# Editing an antibody against galactosyldiacylglycerol synthase

A glutamate in a loop near the target's N terminus was the site's most distinctive residue, cradled by the backbone of the antibody's CDR-H2. Nearby lay strands and loops rich in arginines and acidic residues. The target was galactosyldiacylglycerol synthase from Chloroflexota, possibly a single domain of it, and the binder was an antibody Fv.

Target sequence: MEYKIYNNESGELLGAINDTEMASLTSLLEEESAEDRDYYITADTVDYLEANGADAALVALLRKAVGGADGVEIRWSRAG

Starting design: VH: EVTLKESGPALVKPTQTLTLTCTFSGFPDPKRMGHLGWIRQPPGKALEWLANIGHHGVTIYNPSLKNRLTISKDTSKNQVVLTMTNMDPVDTATYYCARFRLSSGNVWGQGTMVTVSS VL: DIQMTQSPSSLSASVGDRVTITCLASEDIDDYLAWYQQKPGKAPKLLIYAADKLDSGVPSRFSGSGSGTDYTLTISSLQPEDFATYYCQQLMDLRFTFGGGTKVEIK

Every structure and outcome here came from computation, and none from an experiment. Each trial was compared with the template, meaning the best design up to that point. Numbering runs sequentially along each chain, following no antibody scheme, and residues without a heavy-chain or light-chain label belong to the target.

## Light-chain Asp30 to Asn and Tyr49 to Leu

With light-chain Asp30 edited to Asn and light-chain Tyr49 to Leu, the antibody was predicted to bind about as strongly as the template. The new CDR-L1 amide lost the salt bridge to Arg37 but kept hydrogen bonds to Arg37 and Arg78, while the framework leucine lost touch with Glu35. A new salt bridge from light-chain Asp31 to Arg78 may have compensated. Neither edit was kept.

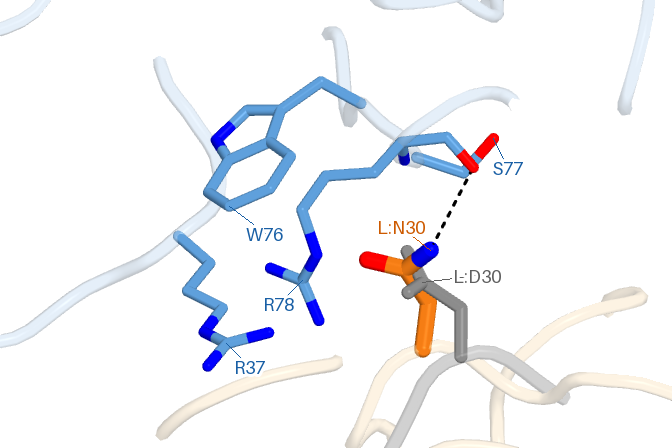
Light-chain Asp30 to Asn, with the old side chain gray, the new one orange, and target Arg37, Trp76, Ser77 and Arg78 blue. Dashes in these pictures mark polar contacts in a single prediction; the text follows the consensus of the predictions, so the two can differ.

## Heavy-chain His35 to Asn and light-chain Leu91 to Gln

Predicted affinity after heavy-chain His35 to Asn and light-chain Leu91 to Gln stood level with that of the template, which stayed. In CDR-H1, asparagine preserved the hydrogen bond to the Asn8 backbone, though not the packing against Glu9. The CDR-L3 leucine had only grazed Arg75, so it had little to lose.

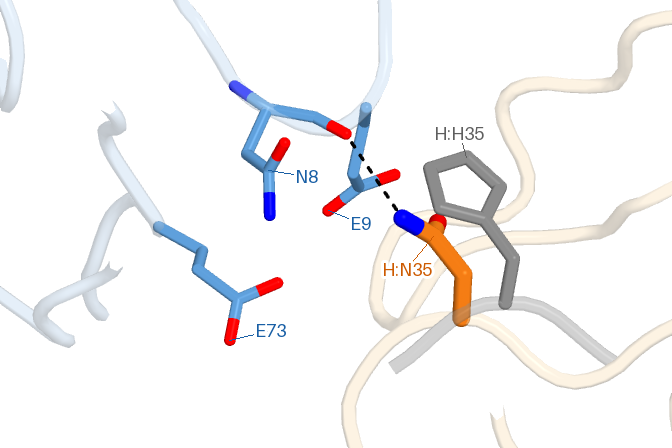
Heavy-chain His35 to Asn beside target Asn8, Glu9 and Glu73.

## Heavy-chain Lys31 to Arg

This trial examined heavy-chain Lys31 to Arg, and modelled binding was essentially unaffected. Both long, basic side chains lay against Tyr40 from CDR-H1. Arginine also reached Asp70, while heavy-chain Val58 slipped off Ser10. The edit was dropped.

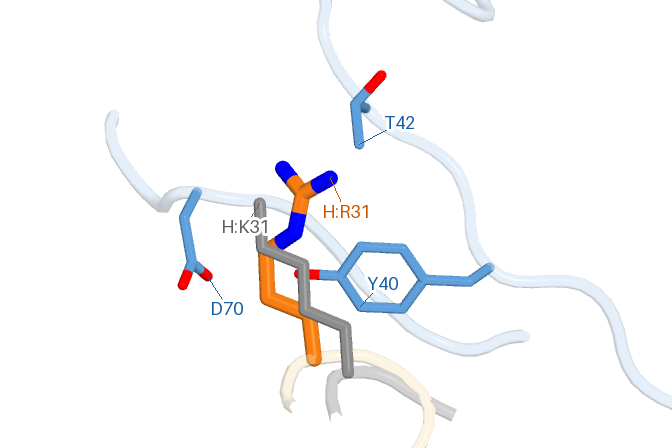
Heavy-chain Lys31 to Arg near target Tyr40, Thr42 and Asp70.

## Heavy-chain Arg101 to Gln and Leu102 to Pro

Against the template, heavy-chain Arg101 to Gln and Leu102 to Pro were predicted to make a better binder. In CDR-H3, glutamine exchanged a salt bridge to Asp38 for a hydrogen bond to Glu73. Proline rested on Asn8 and Arg75, where leucine had met Asp38 and Arg75.

Contacts also shifted elsewhere: heavy-chain Arg32 gained a salt bridge to Glu73, and light-chain Lys53 lost one to Glu35. Neither edit could be credited alone, and both entered the template.

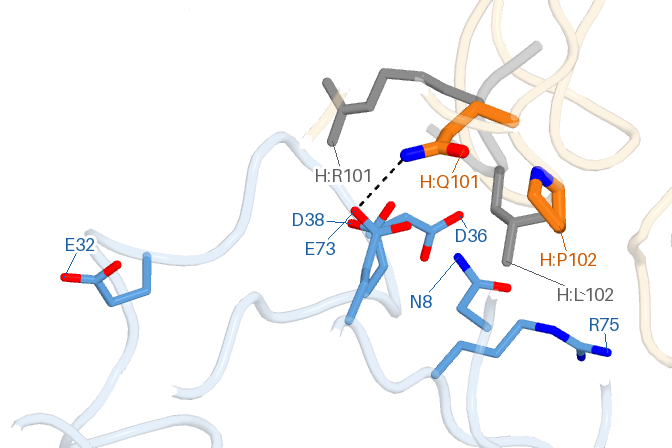
Heavy-chain Arg101 to Gln and Leu102 to Pro among target Asn8, Asp38, Glu73 and Arg75.

## Heavy-chain Pro102 to Phe

Heavy-chain Pro102 to Phe was, by prediction, an improvement. Proline had touched Asn8 and Arg75, whereas phenylalanine settled against Arg37. An aromatic face can stack on a flat guanidinium group, which plausibly suited this arginine-rich patch. The edit was carried forward.

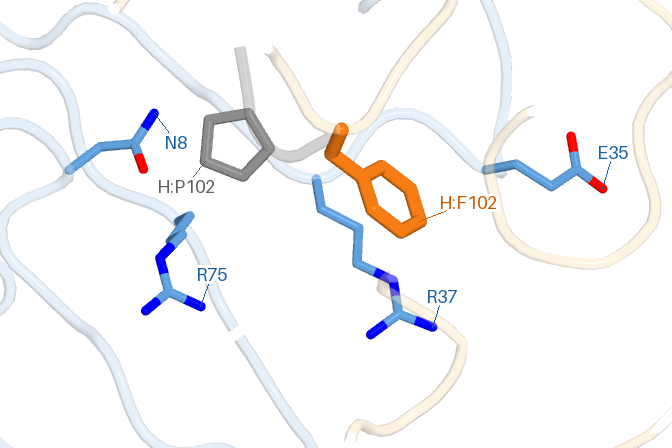
Heavy-chain Pro102 to Phe with target Asn8, Glu35, Arg37 and Arg75.

## Heavy-chain Ile60 to Asp and light-chain Tyr32 to Leu

With heavy-chain Ile60 edited to Asp and light-chain Tyr32 to Leu, the antibody was expected to bind far less strongly. The CDR-L1 tyrosine had lain against Arg37 and Arg75 and hydrogen-bonded to the Trp76 backbone, while the CDR-H2 isoleucine had merely brushed Glu9.

The variant could not be placed reliably on the target. Losing the ring and hydroxyl seemed a likely cause, although an acid near Glu9 could also have hurt. Both edits were discarded.

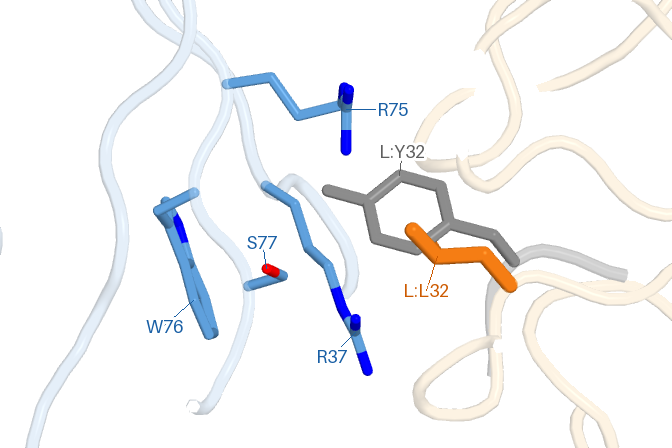
Light-chain Tyr32 to Leu with target Arg37, Arg75, Trp76 and Ser77.

## Heavy-chain Arg32 to Asn and light-chain Asp93 to Glu

Computed affinity after heavy-chain Arg32 to Asn and light-chain Asp93 to Glu fell below that of the template, which was retained. The arginine had paired with Asp38 and Glu73 and leaned on Tyr40; the short, neutral asparagine held no lasting contact. The CDR-L3 edit cost only a glancing approach to Arg75. The lost positive charge was the likelier cause, though the trial did not isolate it.

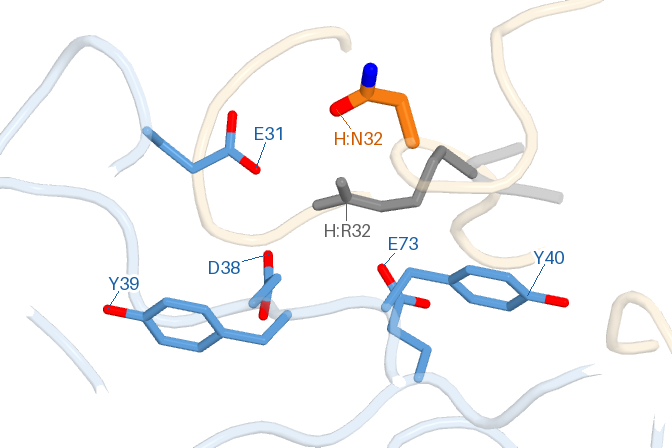
Heavy-chain Arg32 to Asn near target Asp38, Tyr40 and Glu73.

## Heavy-chain Gly54 to Ile and light-chain Leu94 to Phe

Here heavy-chain Gly54 to Ile and light-chain Leu94 to Phe were examined, and predicted binding was greatly diminished. The glycine had sat just within reach of Glu9, and the leucine had covered Ser10 and Gly11. No trustworthy arrangement of the complex emerged. Both edits added bulk around the same target loop, so either may have crowded it, and neither was kept.

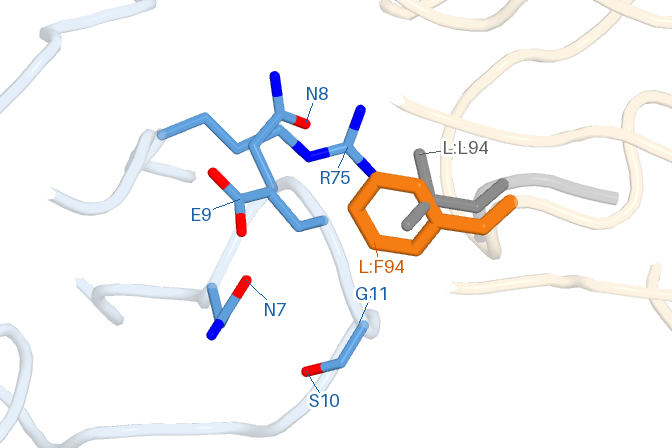
Light-chain Leu94 to Phe beside target Asn7 through Gly11 and Arg75.

## Heavy-chain Gln101 to Arg and Ser103 to Trp

Relative to the template, heavy-chain Gln101 to Arg and Ser103 to Trp were predicted to yield a better binder. By this stage the glutamine had no stable partner, and the serine only skimmed Asp36. The returning arginine formed salt bridges with Asp38 and Glu73, while tryptophan spread across Asp36 and Arg37.

Light-chain Tyr32 also picked up Ser77, though light-chain Asp31 lost a salt bridge to Arg37. Charge pairing and broader packing may both have contributed, and the pair joined the template.

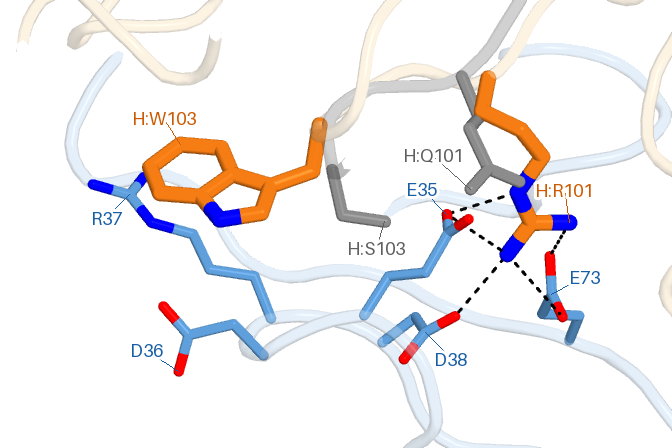
Heavy-chain Gln101 to Arg and Ser103 to Trp near target Asp36, Arg37, Asp38 and Glu73, with the old binder laid onto the new pose.

## Light-chain Met92 to Trp

Light-chain Met92 to Trp was modelled as a large setback. The CDR-L3 methionine had fitted against Tyr6 and Ala79, with its backbone hydrogen-bonded to Arg75. Tryptophan kept that bond and the Tyr6 contact but left Ala79 for Arg75 and Ser77.

Meanwhile, light-chain Asp30 lost its salt bridge and packing with Arg78, and light-chain Tyr32 lost Ser77. The rigid indole probably disturbed its neighbours, and it was rejected.

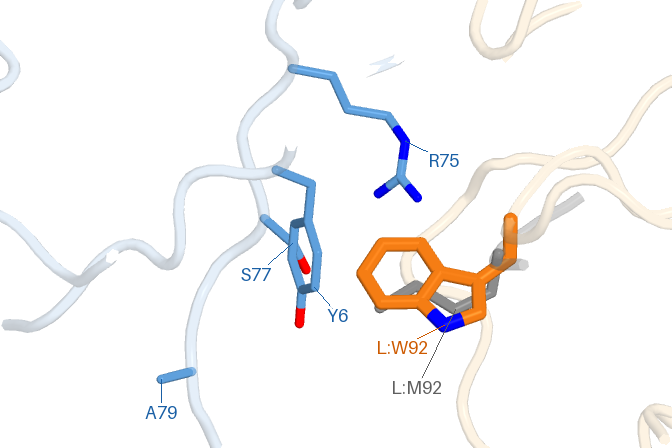
Light-chain Met92 to Trp among target Tyr6, Arg75, Ser77 and Ala79.

## Heavy-chain His56 to Ala

With heavy-chain His56 edited to Ala, the antibody was predicted to bind about as strongly as before. Alanine still touched Glu9 and hydrogen-bonded to it through the backbone, suggesting that the imidazole was dispensable. The template did not change.

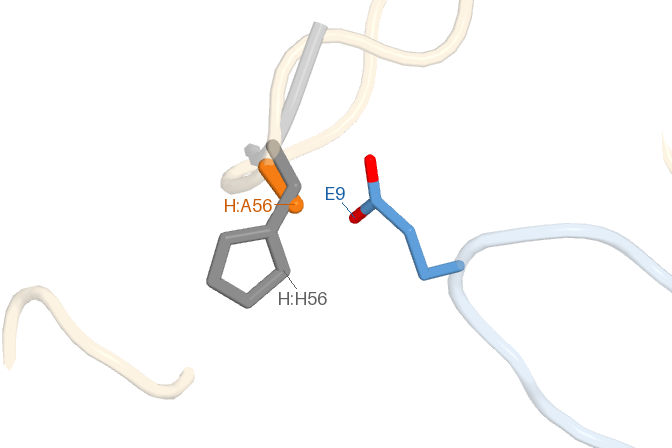
Heavy-chain His56 to Ala next to target Glu9.

## Light-chain Asp28 to Glu

Expected affinity after light-chain Asp28 to Glu roughly matched that of the template. Either acid lay against Ala79 from CDR-L1, and the extra methylene found no new partner. Light-chain Tyr32 lost its Ser77 contact at no evident cost. The aspartate stayed.

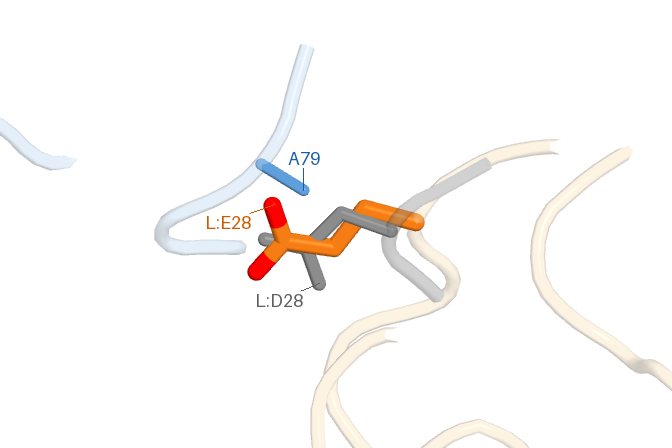
Light-chain Asp28 to Glu next to target Ala79.

## Light-chain Tyr32 to Asp and Met92 to Asp

This trial examined light-chain Tyr32 to Asp and Met92 to Asp, and computed binding was sharply reduced. Both aspartates scarcely reached Arg75. Gone were the tyrosine's contacts with Arg37, Trp76 and Ser77, and the methionine's with Tyr6 and Ala79. Even beside arginines, short acids apparently could not replace the packing of larger side chains. The pair was discarded.

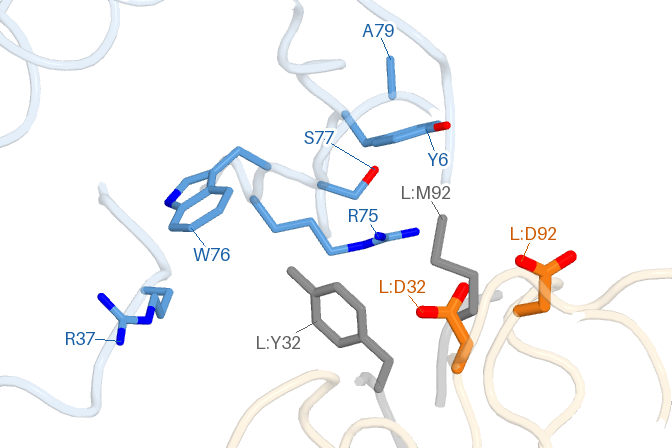
Light-chain Tyr32 to Asp and Met92 to Asp with target Tyr6, Arg37, Arg75, Trp76, Ser77 and Ala79.

## Heavy-chain Arg32 to Lys and light-chain Met92 to Gln

Against the template, heavy-chain Arg32 to Lys and light-chain Met92 to Gln were predicted to leave binding about unchanged. Lysine kept the positive charge, although it lost Tyr40 and only approached Glu73. Glutamine preserved the backbone bond to Arg75 and replaced methionine's packing with hydrogen bonds to Ser77 and the Ala79 backbone. Each edit may have been tolerated, or one may have offset the other. Neither was adopted.

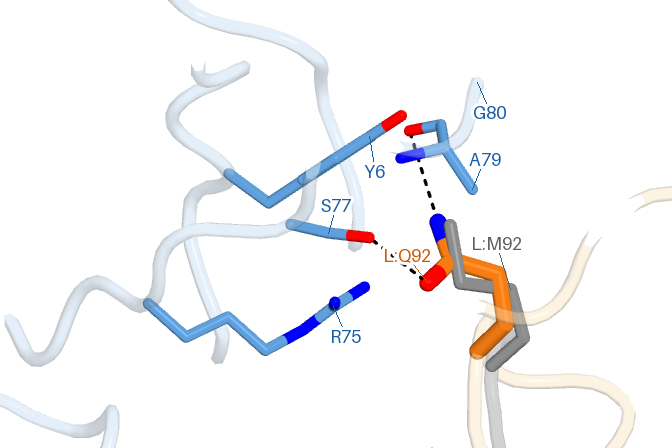
Light-chain Met92 to Gln near target Tyr6, Arg75, Ser77 and Ala79.

## Heavy-chain Val58 to His

Heavy-chain Val58 to His was likely a wash, according to the prediction. Both residues touched Glu9 and bonded to it through the CDR-H2 backbone. Histidine also reached Ser10, while light-chain Tyr32 lost Ser77. Valine remained in the template.

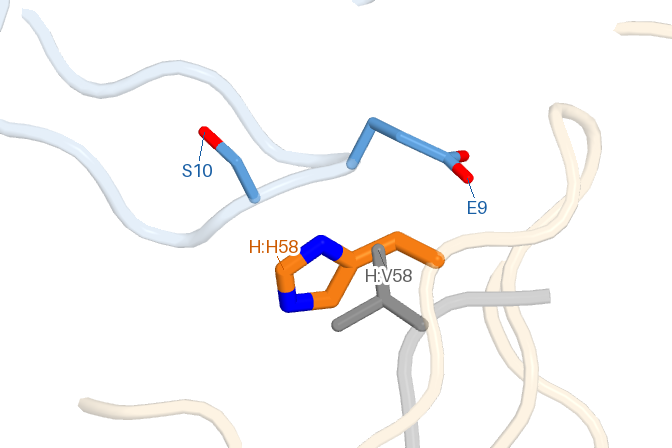
Heavy-chain Val58 to His beside target Glu9 and Ser10.

## Heavy-chain Trp103 to Lys

With heavy-chain Trp103 edited to Lys, the antibody was predicted to bind much less strongly. The indole had covered Asp36 and Arg37, whereas lysine found no steady partner despite the nearby acids. This single edit isolated the tryptophan's importance, which probably lay in its broad, flat surface. Lysine was rejected.

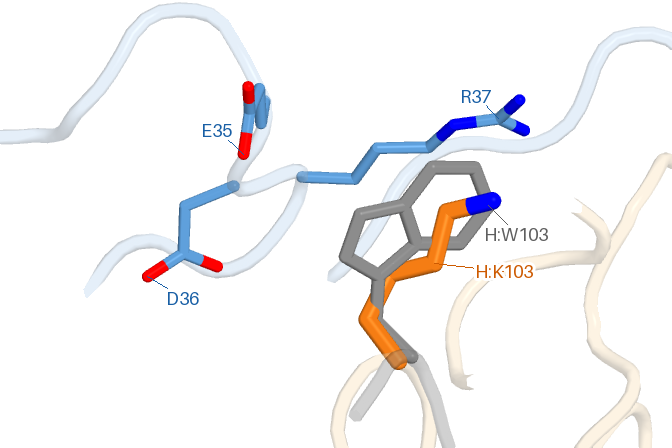
Heavy-chain Trp103 to Lys with target Glu35, Asp36 and Arg37.

## The final design

The best design was the template produced by heavy-chain Gln101 to Arg and Ser103 to Trp. Its predicted binding ranked far above that of the start, with a confidently modelled interface. The net edits were heavy-chain Leu102 to Phe and Ser103 to Trp, and in this complex the phenylalanine lay against Asn8 and Arg75.

Final design: VH: EVTLKESGPALVKPTQTLTLTCTFSGFPDPKRMGHLGWIRQPPGKALEWLANIGHHGVTIYNPSLKNRLTISKDTSKNQVVLTMTNMDPVDTATYYCARFRFWSGNVWGQGTMVTVSS VL: DIQMTQSPSSLSASVGDRVTITCLASEDIDDYLAWYQQKPGKAPKLLIYAADKLDSGVPSRFSGSGSGTDYTLTISSLQPEDFATYYCQQLMDLRFTFGGGTKVEIK

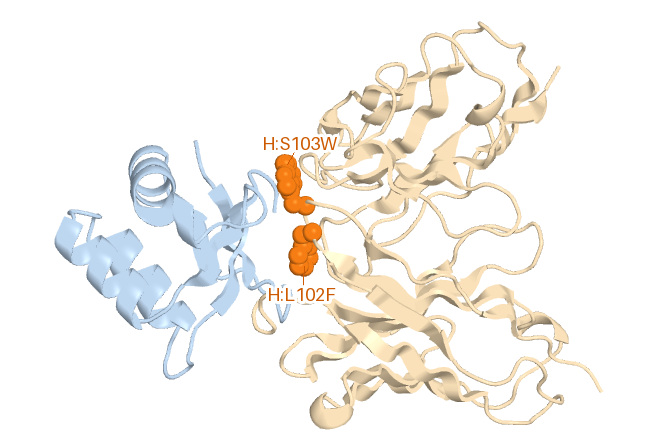
The whole final complex, with the target pale blue, the binder pale orange, and the side chains that differ from the start as orange spheres.

## What this target wants from a binder

The predictions favored aromatic side chains around Arg37 and Arg75: heavy-chain Phe102 and Trp103, each supported by a single edit, and light-chain Tyr32, supported only by paired edits. They also appeared to favor positive charge facing Asp38 and Glu73, supplied by heavy-chain Arg32 and Arg101. Light-chain position 92 suited a slender, neutral side chain such as methionine or perhaps glutamine. Glu9 was held largely by the backbone of heavy-chain positions 55 to 58, where the side-chain edits tried mattered little.

The predictions argued against tryptophan at light-chain position 92 and lysine at heavy-chain position 103. Less certainly, because the edits came in pairs, they disfavored added bulk around the Glu9 loop, a short neutral residue at heavy-chain position 32, and small acids in place of the light chain's packing residues.